# Side-chain swaps in a minibinder against a Chloroflexota ABM domain-containing protein

Target, an ABM domain-containing protein from Chloroflexota (possibly one domain of it): MFYAINGIKLKPGVREEFVRLLEANARGASNEPGCISFNVIQDNSNPDVLWFIEAYEQEKDFEDHQQTLHFKEWHPHFNRMIEEFIPNADVMGYPIYPPASGWSENT

Starting minibinder, 89 residues: SEEERRLIRETRRVARETVRLLEEAARTQSPEAIEEARQGAKRTKEALADVWHAELMRIIIAMFNAIGALEEGQLDQARAIIADIRRRL

A model of the two together, with the target as the first chain:
């Protein structure tokens, strides 16, 4: 299991449009055979800060996500609408807890 | 395409200018120099426009990491990140 975590800050005034456009990519990602989960959360202290928390069976499945039609249709909107990347918020890795057997479905 | 290659070249040019701003911010540690470097990182992201380029996106992300390290007074970390960005450009 491979995790990718990203934090971004949106440009002012774009959050509602961003979320609508995000939904299509998130649905596409959730249907990918190697995608375990695709979650986006709004930061509790700043509504324009969003955190992407993605889980894949293998690192290659994350790379495959970036080759999909729904990702390629999404990326220009993402790029246009974010203002900044959150420092030290581009994290990739493997789960330690629970043990790998506890990360099956619905984690 | 020729337009994508032009945008990539322009993005690299803006990125090199931003590296100079980051180096100045690391040298002076002034809030003004850090803000100039932040604006440079934003300009670098905007110069890439709609082009997907994995290496340049990683460089842009690293610029914001360097700015974050400077803002937290983590000078050694900031210098290491800046040096890595320069090597990739």
């Amino acid at each position: 299991m491979f995790y990718a975590i990203n934090g971004i800050k949106l440009k002012p005034g774009v959050r509602e449009e961003f979320v609508r456009l995000l939904e299509a990519n998130a649905r596409g990602a959730s249907n990918e055979p190697g995608c375990i989960s695709f979650n986006v959360i709004q930061d509790n202290s700043n509504p324009d800060v969003l955190w992407f928390i993605e889980a894949y069976e293998q690192e290659k499945d994350f790379e495959d996500h970036q080759q999909t039609l729904h990702f390629k249709e999404w990326h220009p909107h993402f790029n246009r609408m974010i203002e900044e990347f959150i420092p030290n918020a581009d994290v990739m890795g493997y789960p330690i807890y629970p043990p790998a057997s506890g990360w099956s479905e619905n984690t | 395409s020729e337009e994508e290659r032009r945008l990539i070249r322009e993005t690299r040019r803006v990125a090199r200018e931003t590296v100079r701003l980051l180096e100045e911010a690391a040298r002076t540690q002034s809030p003004e120099a850090i803000e100039e470097a932040r604006q440079g990182a934003k300009r670098t992201k905007e110069a890439l426009a709609d082009v997907w380029h994995a290496e340049l996106m990683r460089i842009i992300i690293a610029m914001f990491n360097a700015i974050g390290a400077l803002e937290e007074g983590q000078l050694d970390q900031a210098r290491a990140i800046i040096a890595d960005i320069r090597r990739r450009l």

The site spanned a helical stretch of the target, from Gln66 to Asn79, and the strand and loop residues from Ile82 to Asp90, along with Lys11. The binder met it with its second and third helices and the loop between them.

All structures were computed, and each outcome was read from a prediction model's score for the interface, not measured. Every variant was built on the working design, the best so far, and compared with it.

## 1. Position 64

Methionine in place of Phe64 gave a large predicted loss. In the binder's third helix, Phe64 had rested against the target's Glu84 and Phe85. The variant could not be placed reliably, suggesting that a flexible chain substituted poorly for a flat aromatic ring.

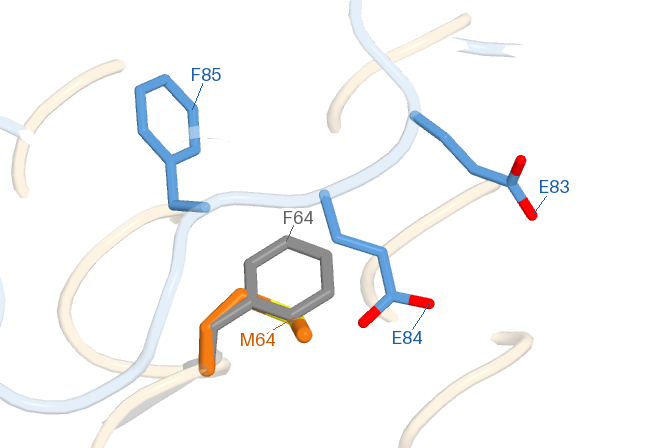
Methionine in place of Phe64, overlaid on the earlier design's pose, with the old side chain gray, the new one orange and target Glu83, Glu84 and Phe85 blue. In every panel, a dashed line is a polar contact in that particular model; the description keeps to bonds found in a majority of the models.

## 2. Positions 45 and 65

With tyrosine in place of Lys45 and serine in place of Asn65, predicted affinity fell sharply. Lys45, in the second helix, had hydrogen-bonded to the target backbone at Asn79 and Ile82, while Asn65, in the third, had bonded to target Asn88 and Asp90. Both polar anchors changed at once, and no dependable pose emerged.

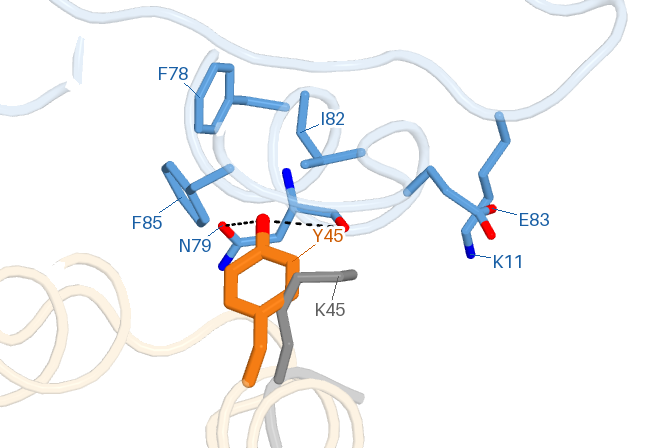
Tyrosine in place of Lys45, near target Lys11, Asn79, Ile82 and Glu83.

## 3. Positions 50 and 64

Glutamine in place of Asp50, with valine in place of Phe64, was far inferior by the score. Asp50, in the loop, had lain against target Pro76. The docking became uncertain, perhaps because valine was too short to cover target Phe85, though the swaps were not separated.

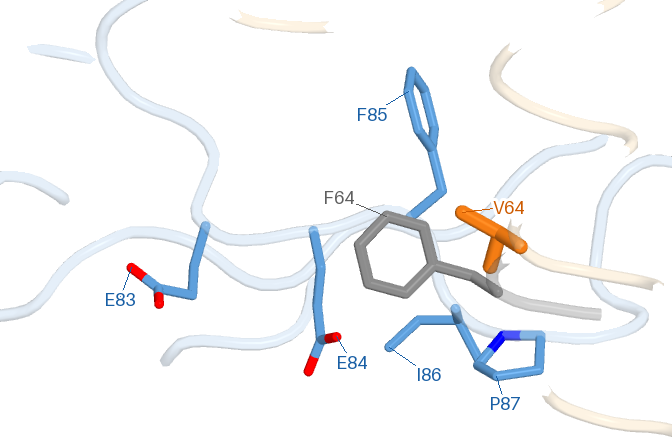
Valine in place of Phe64, with target Glu84, Phe85 and Pro87.

## 4. Positions 45 and 52

Serine in place of Lys45 and leucine in place of Trp52 were together predicted to be strongly deleterious. The loop residue Trp52 had leaned on target Gln66, Phe71 and His75. The model found no convincing arrangement, and losing either the aromatic face or lysine's reach could have been responsible.

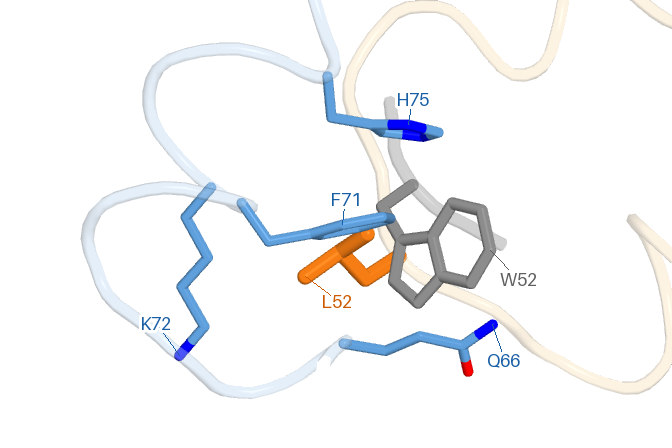
Leucine in place of Trp52, beside target Gln66, Phe71 and His75.

## 5. Positions 42 and 64

A variant with histidine in place of Lys42 and valine in place of Phe64 was predicted to bind much worse. From the second helix, Lys42 had formed salt bridges with target Glu83 and Glu84. Histidine, shorter and mostly uncharged, would hardly reproduce them, but the pose was unresolved and valine may have mattered as much.

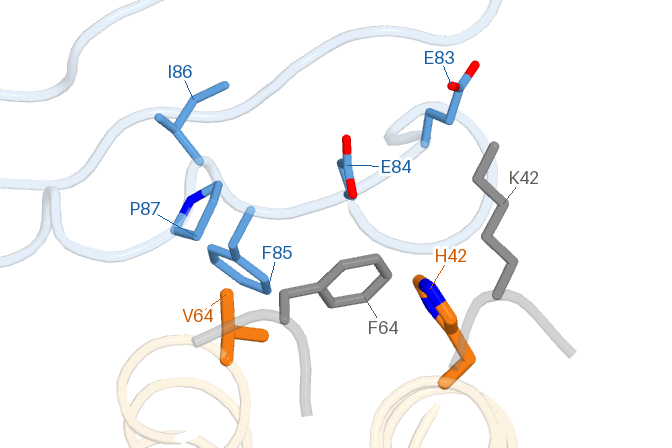
Valine in place of Phe64 and histidine in place of Lys42, near target Glu83, Glu84 and Phe85.

## 6. Position 48

Asparagine in place of Leu48 was predicted to be roughly neutral. Leu48, at the end of the second helix, had made no consistent target contact, whereas the backbone of Asn48 hydrogen-bonded to target His75 and Asn79. The binder's Ala49 and Asp50 engaged target Arg80 but gave up contacts with Asn79 and Pro76, respectively. The gains and losses apparently cancelled, and the starting design was retained.

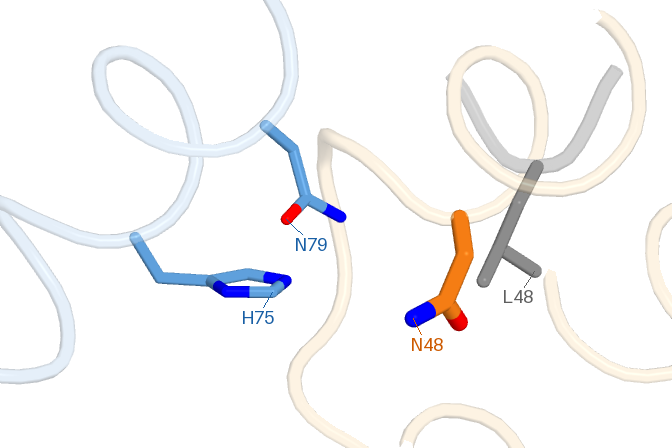
Asparagine in place of Leu48, with target His75 and Asn79.

## 7. Positions 68 and 77

Proline in place of Gly68, combined with histidine in place of Gln77, produced a predicted loss. Gly68, in the third helix, had only grazed target Pro87, and Gln77, in the fourth, had only brushed target Asn88. Such light contacts explained little, and the new pose was uncertain, although proline may have distorted the helix.

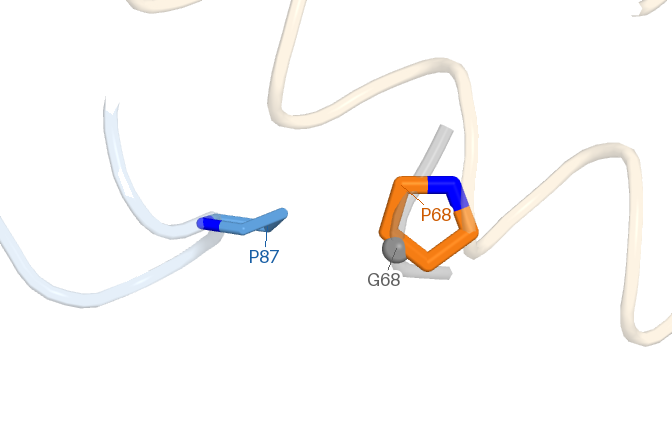
Proline in place of Gly68, opposite target Pro87.

## 8. Position 68

Predicted affinity fell steeply with isoleucine in place of Gly68. The variant had no trustworthy pose. Glycine's lack of a side chain probably let the helix approach target Pro87, leaving little room for a branched group.

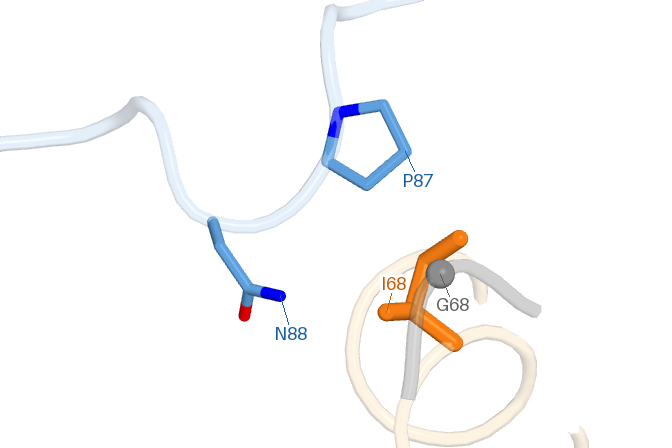
Isoleucine in place of Gly68, near target Pro87 and Asn88.

## 9. Positions 57 and 68

Leucine in place of both Met57 and Gly68 brought a large predicted loss. Met57, in the third helix, had contacted target Phe85. The binder's placement was doubtful, and crowding at position 68 could have sufficed, leaving the effect of Leu57 unknown.

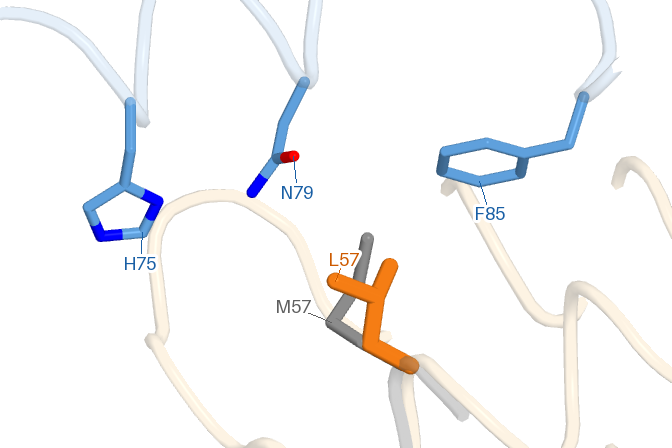
Leucine in place of Met57, with target His75, Asn79 and Phe85.

## 10. Positions 45 and 61

Arginine in place of Lys45, with valine in place of Ile61, was markedly inferior by the score. Ile61, in the third helix, had packed against target Phe85 and Asp90. Valine shortened that reach, while arginine kept lysine's charge but changed its hydrogen-bonding geometry. No settled pose was available to distinguish these explanations.

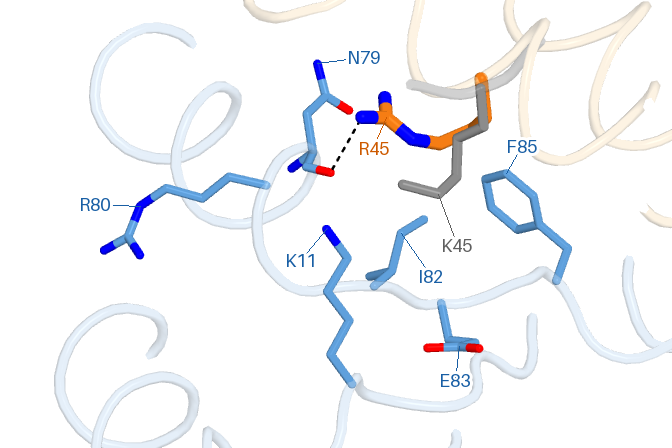
Arginine in place of Lys45, among target Lys11, Asn79, Ile82 and Glu83.

## 11. Positions 46 and 52

The pairing of glutamine in place of Glu46 and histidine in place of Trp52 was predicted to bind far worse. Glu46, in the second helix, had formed a salt bridge with target Lys11. The swaps removed that charge and put a smaller, more polar ring by target Phe71. Either might explain why the complex became ill-defined.

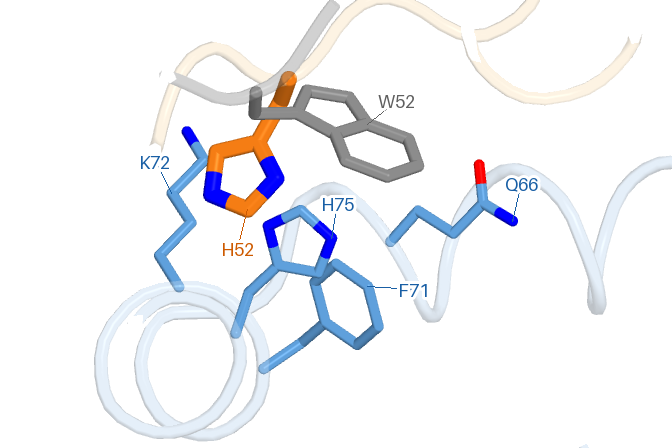
Histidine in place of Trp52, near target Gln66, Phe71 and His75.

## 12. Positions 38 and 46

Asparagine in place of Arg38 and glutamine in place of Glu46 were jointly predicted to be highly deleterious. These second-helix residues had paired with target Glu84 and Lys11, respectively. Neutral amides cannot form salt bridges, and the absence of a reliable pose suggested that at least one pairing mattered.

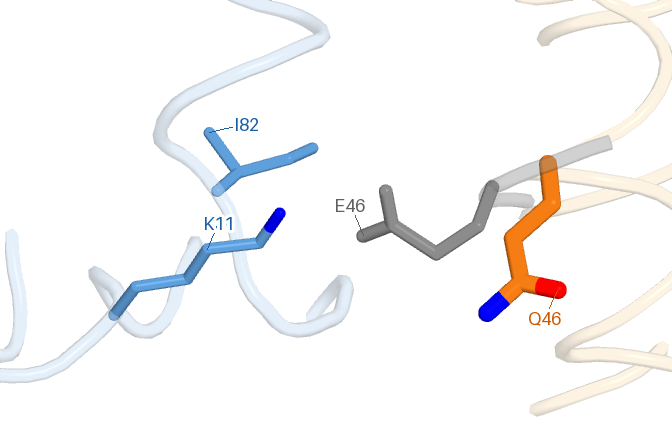
Glutamine in place of Glu46, with target Lys11 and Ile82.

## 13. Positions 48 and 61

With asparagine in place of Leu48 and lysine in place of Ile61, predicted affinity rose. Lys61 preserved isoleucine's packing against target Phe85 and Asp90 and added a salt bridge to Asp90, a dual role suited to its long chain and charged tip. Asn48 again made backbone hydrogen bonds to target His75 and Asn79. Since Asn48 alone had been neutral, the gain probably came from Lys61 or its combination with Asn48. Both swaps entered the working design.

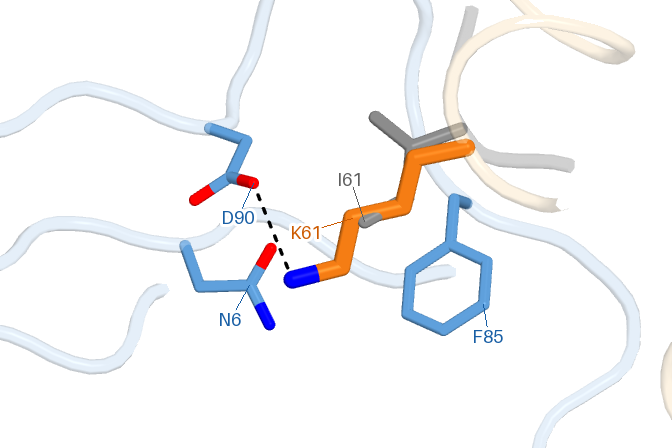
Lysine in place of Ile61, with target Asn6, Phe85 and Asp90.

## 14. Positions 38 and 49

A large predicted loss followed glutamine in place of Arg38 and glutamate in place of Ala49. Gln38 offered target Glu84 only a hydrogen bond instead of a salt bridge. In the loop, Ala49 had touched target Arg80; Glu49 also reached Asn79 but formed no salt bridge, and the binder's Asn48 lost its bond to target His75. Both the missing charge pair and the added bulk may have contributed.

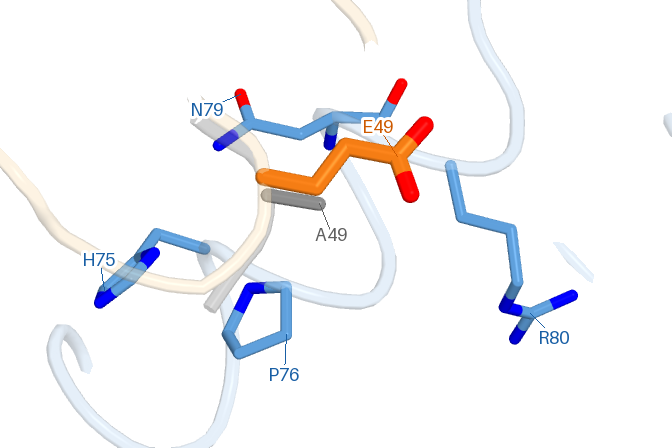
Glutamate in place of Ala49, beside target His75, Asn79 and Arg80.

## 15. Positions 52 and 64

Phenylalanine in place of Trp52, with tryptophan in place of Phe64, was superior by the score. Phe52 kept the contacts with target Gln66, Phe71 and His75, so a smaller hydrophobic ring seemed sufficient. Trp64 still covered target Glu84 and Phe85 and added a hydrogen bond to Glu84, which an indole NH can donate and phenylalanine's ring cannot. Neither swap was tested alone, and both were carried forward.

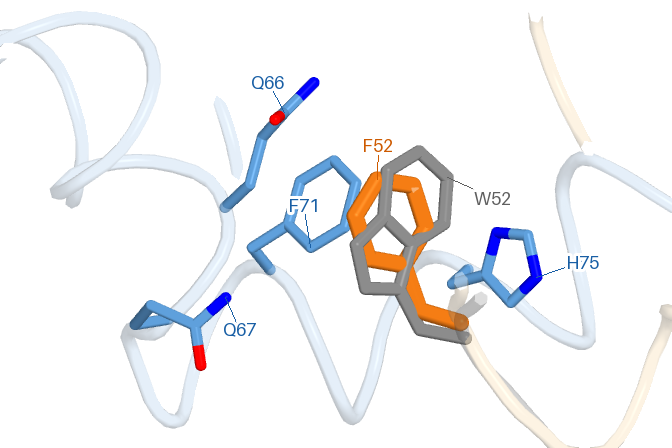
Phenylalanine in place of Trp52, against target Gln66, Phe71 and His75.

## 16. Position 57

Glutamine in place of Met57 was predicted to be beneficial. Methionine had by then been packing against target His75 and Phe85, and glutamine traded this for a hydrogen bond to target Asn79. The binder's Lys45 and Glu46 also gained packing against target Asn79 and Arg80, respectively. An amide of similar length appeared to suit this polar spot, and Gln57 joined the working design.

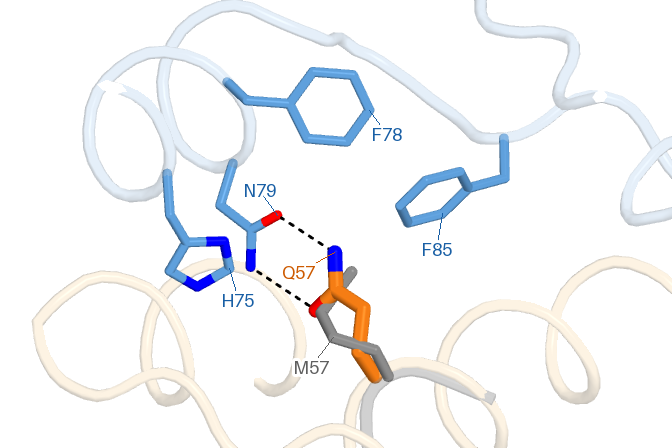
Glutamine in place of Met57, with target His75, Asn79 and Phe85.

## 17. Position 49

Leucine in place of Ala49 was predicted to bind much worse. It added target Asn79 to alanine's contact with Arg80, but the binder's Glu46 lost its packing against Arg80, and Asp50 lost its salt bridge to the same residue. As with glutamate, a larger side chain here seemed to displace neighbouring interactions.

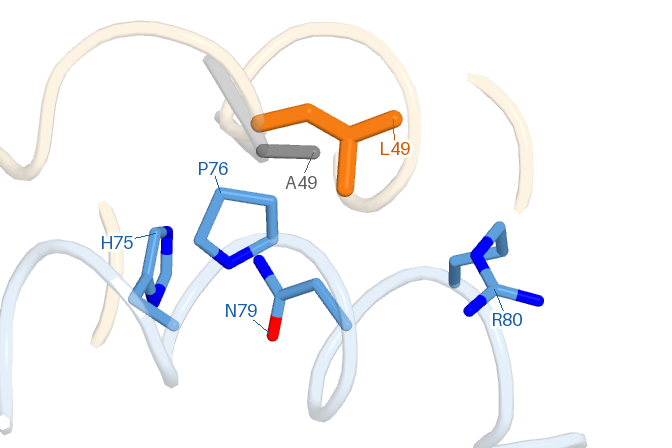
Leucine in place of Ala49, near target Pro76, Asn79 and Arg80.

## 18. Positions 48 and 57

Lysine in place of Asn48 and phenylalanine in place of Gln57 lowered predicted affinity greatly. Lys48 hydrogen-bonded to target His75, and Phe57 packed against target His75, Phe78 and Phe85, but both positions lost their bonds to target Asn79. The binder's Lys45 and Glu46 also shed packing contacts. New hydrogen bonds from binder Ala49 and Lys61 apparently did not compensate for the disturbed network.

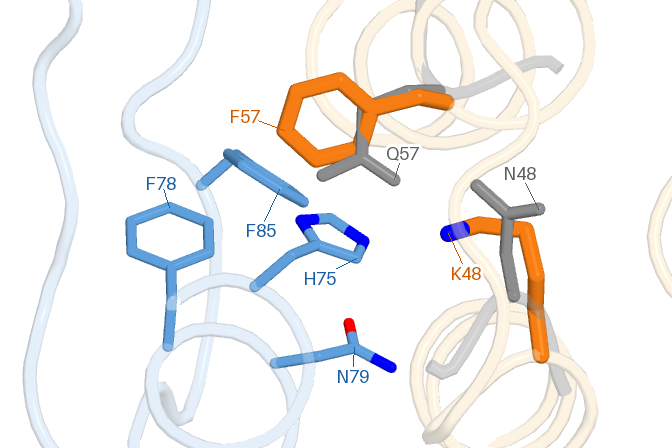
Phenylalanine in place of Gln57 and lysine in place of Asn48, with target His75, Phe78, Asn79 and Phe85.

## 19. Position 45

Tyrosine in place of Lys45, this time alone, gave a large predicted loss. It removed a positive charge close to target Lys11 and kept the packing against target Asn79, Ile82 and Phe85. However, its bonds to the target backbone shifted from Asn79 and Ile82 to Ile82 and Glu83. The binder's Glu46 lost its contacts with target Lys11 and Arg80, and Lys42 its packing against target Glu84. These losses apparently outweighed any relief of repulsion and a new bond from binder Lys61 to target Asn6.

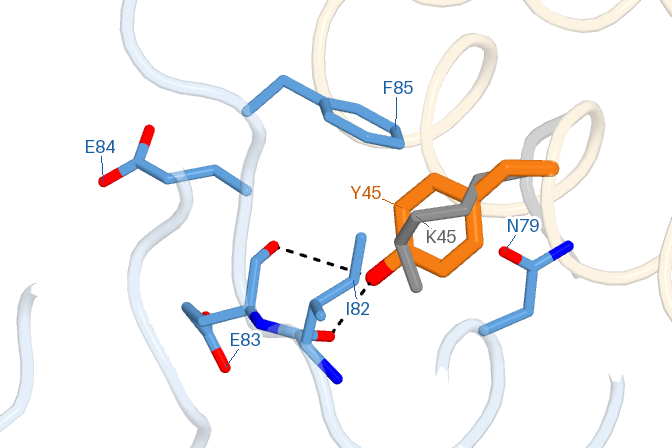
Tyrosine in place of Lys45, with target Asn79, Ile82, Glu83 and Phe85.

## The final design and what the target favored

The best design was variant 16, carrying Asn48, Phe52, Gln57, Lys61 and Trp64. It was far superior to the start by the score, and its interface was predicted with confidence.

Final sequence: SEEERRLIRETRRVARETVRLLEEAARTQSPEAIEEARQGAKRTKEANADVFHAELQRIIKAMWNAIGALEEGQLDQARAIIADIRRRL

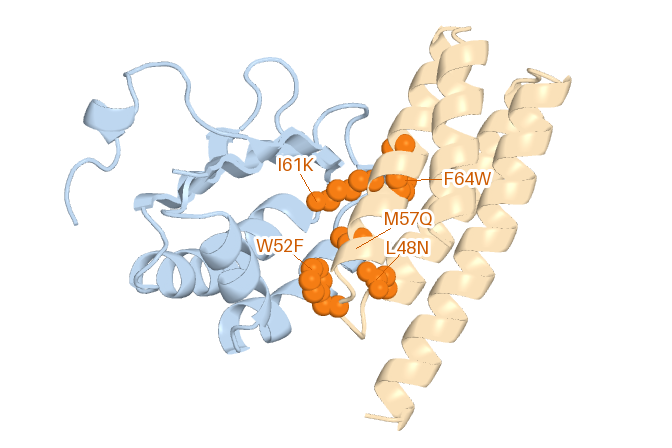
The final complex, with the target pale blue, the binder pale orange and the side chains that differ from the start as orange spheres.

The predictions favored hydrophobic aromatic rings at two binder positions: phenylalanine at 52 against target Phe71 and His75, and tryptophan at 64 against target Glu84 and Phe85, with Ile60 also covering Phe85. Around these they favored complementary charges, with binder Arg38 and Lys42 facing target Glu84 and Glu83, and binder Glu46, Asp50 and Lys61 facing target Lys11, Arg80 and Asp90, respectively. Target Asn79 was best met by hydrogen bonds from Lys45, Gln57 and the backbone of residue 48, while binder Asn65 bonded to the target backbone at Asn88.

The predictions disfavored enlarging the binder's Ala49 or Gly68, replacing Lys45, and placing a non-aromatic residue at 64. They also argued against removing the salt-bridging charges, although those swaps were only tested in pairs. Extra packing was not favored where it came at the cost of existing hydrogen bonds and salt bridges.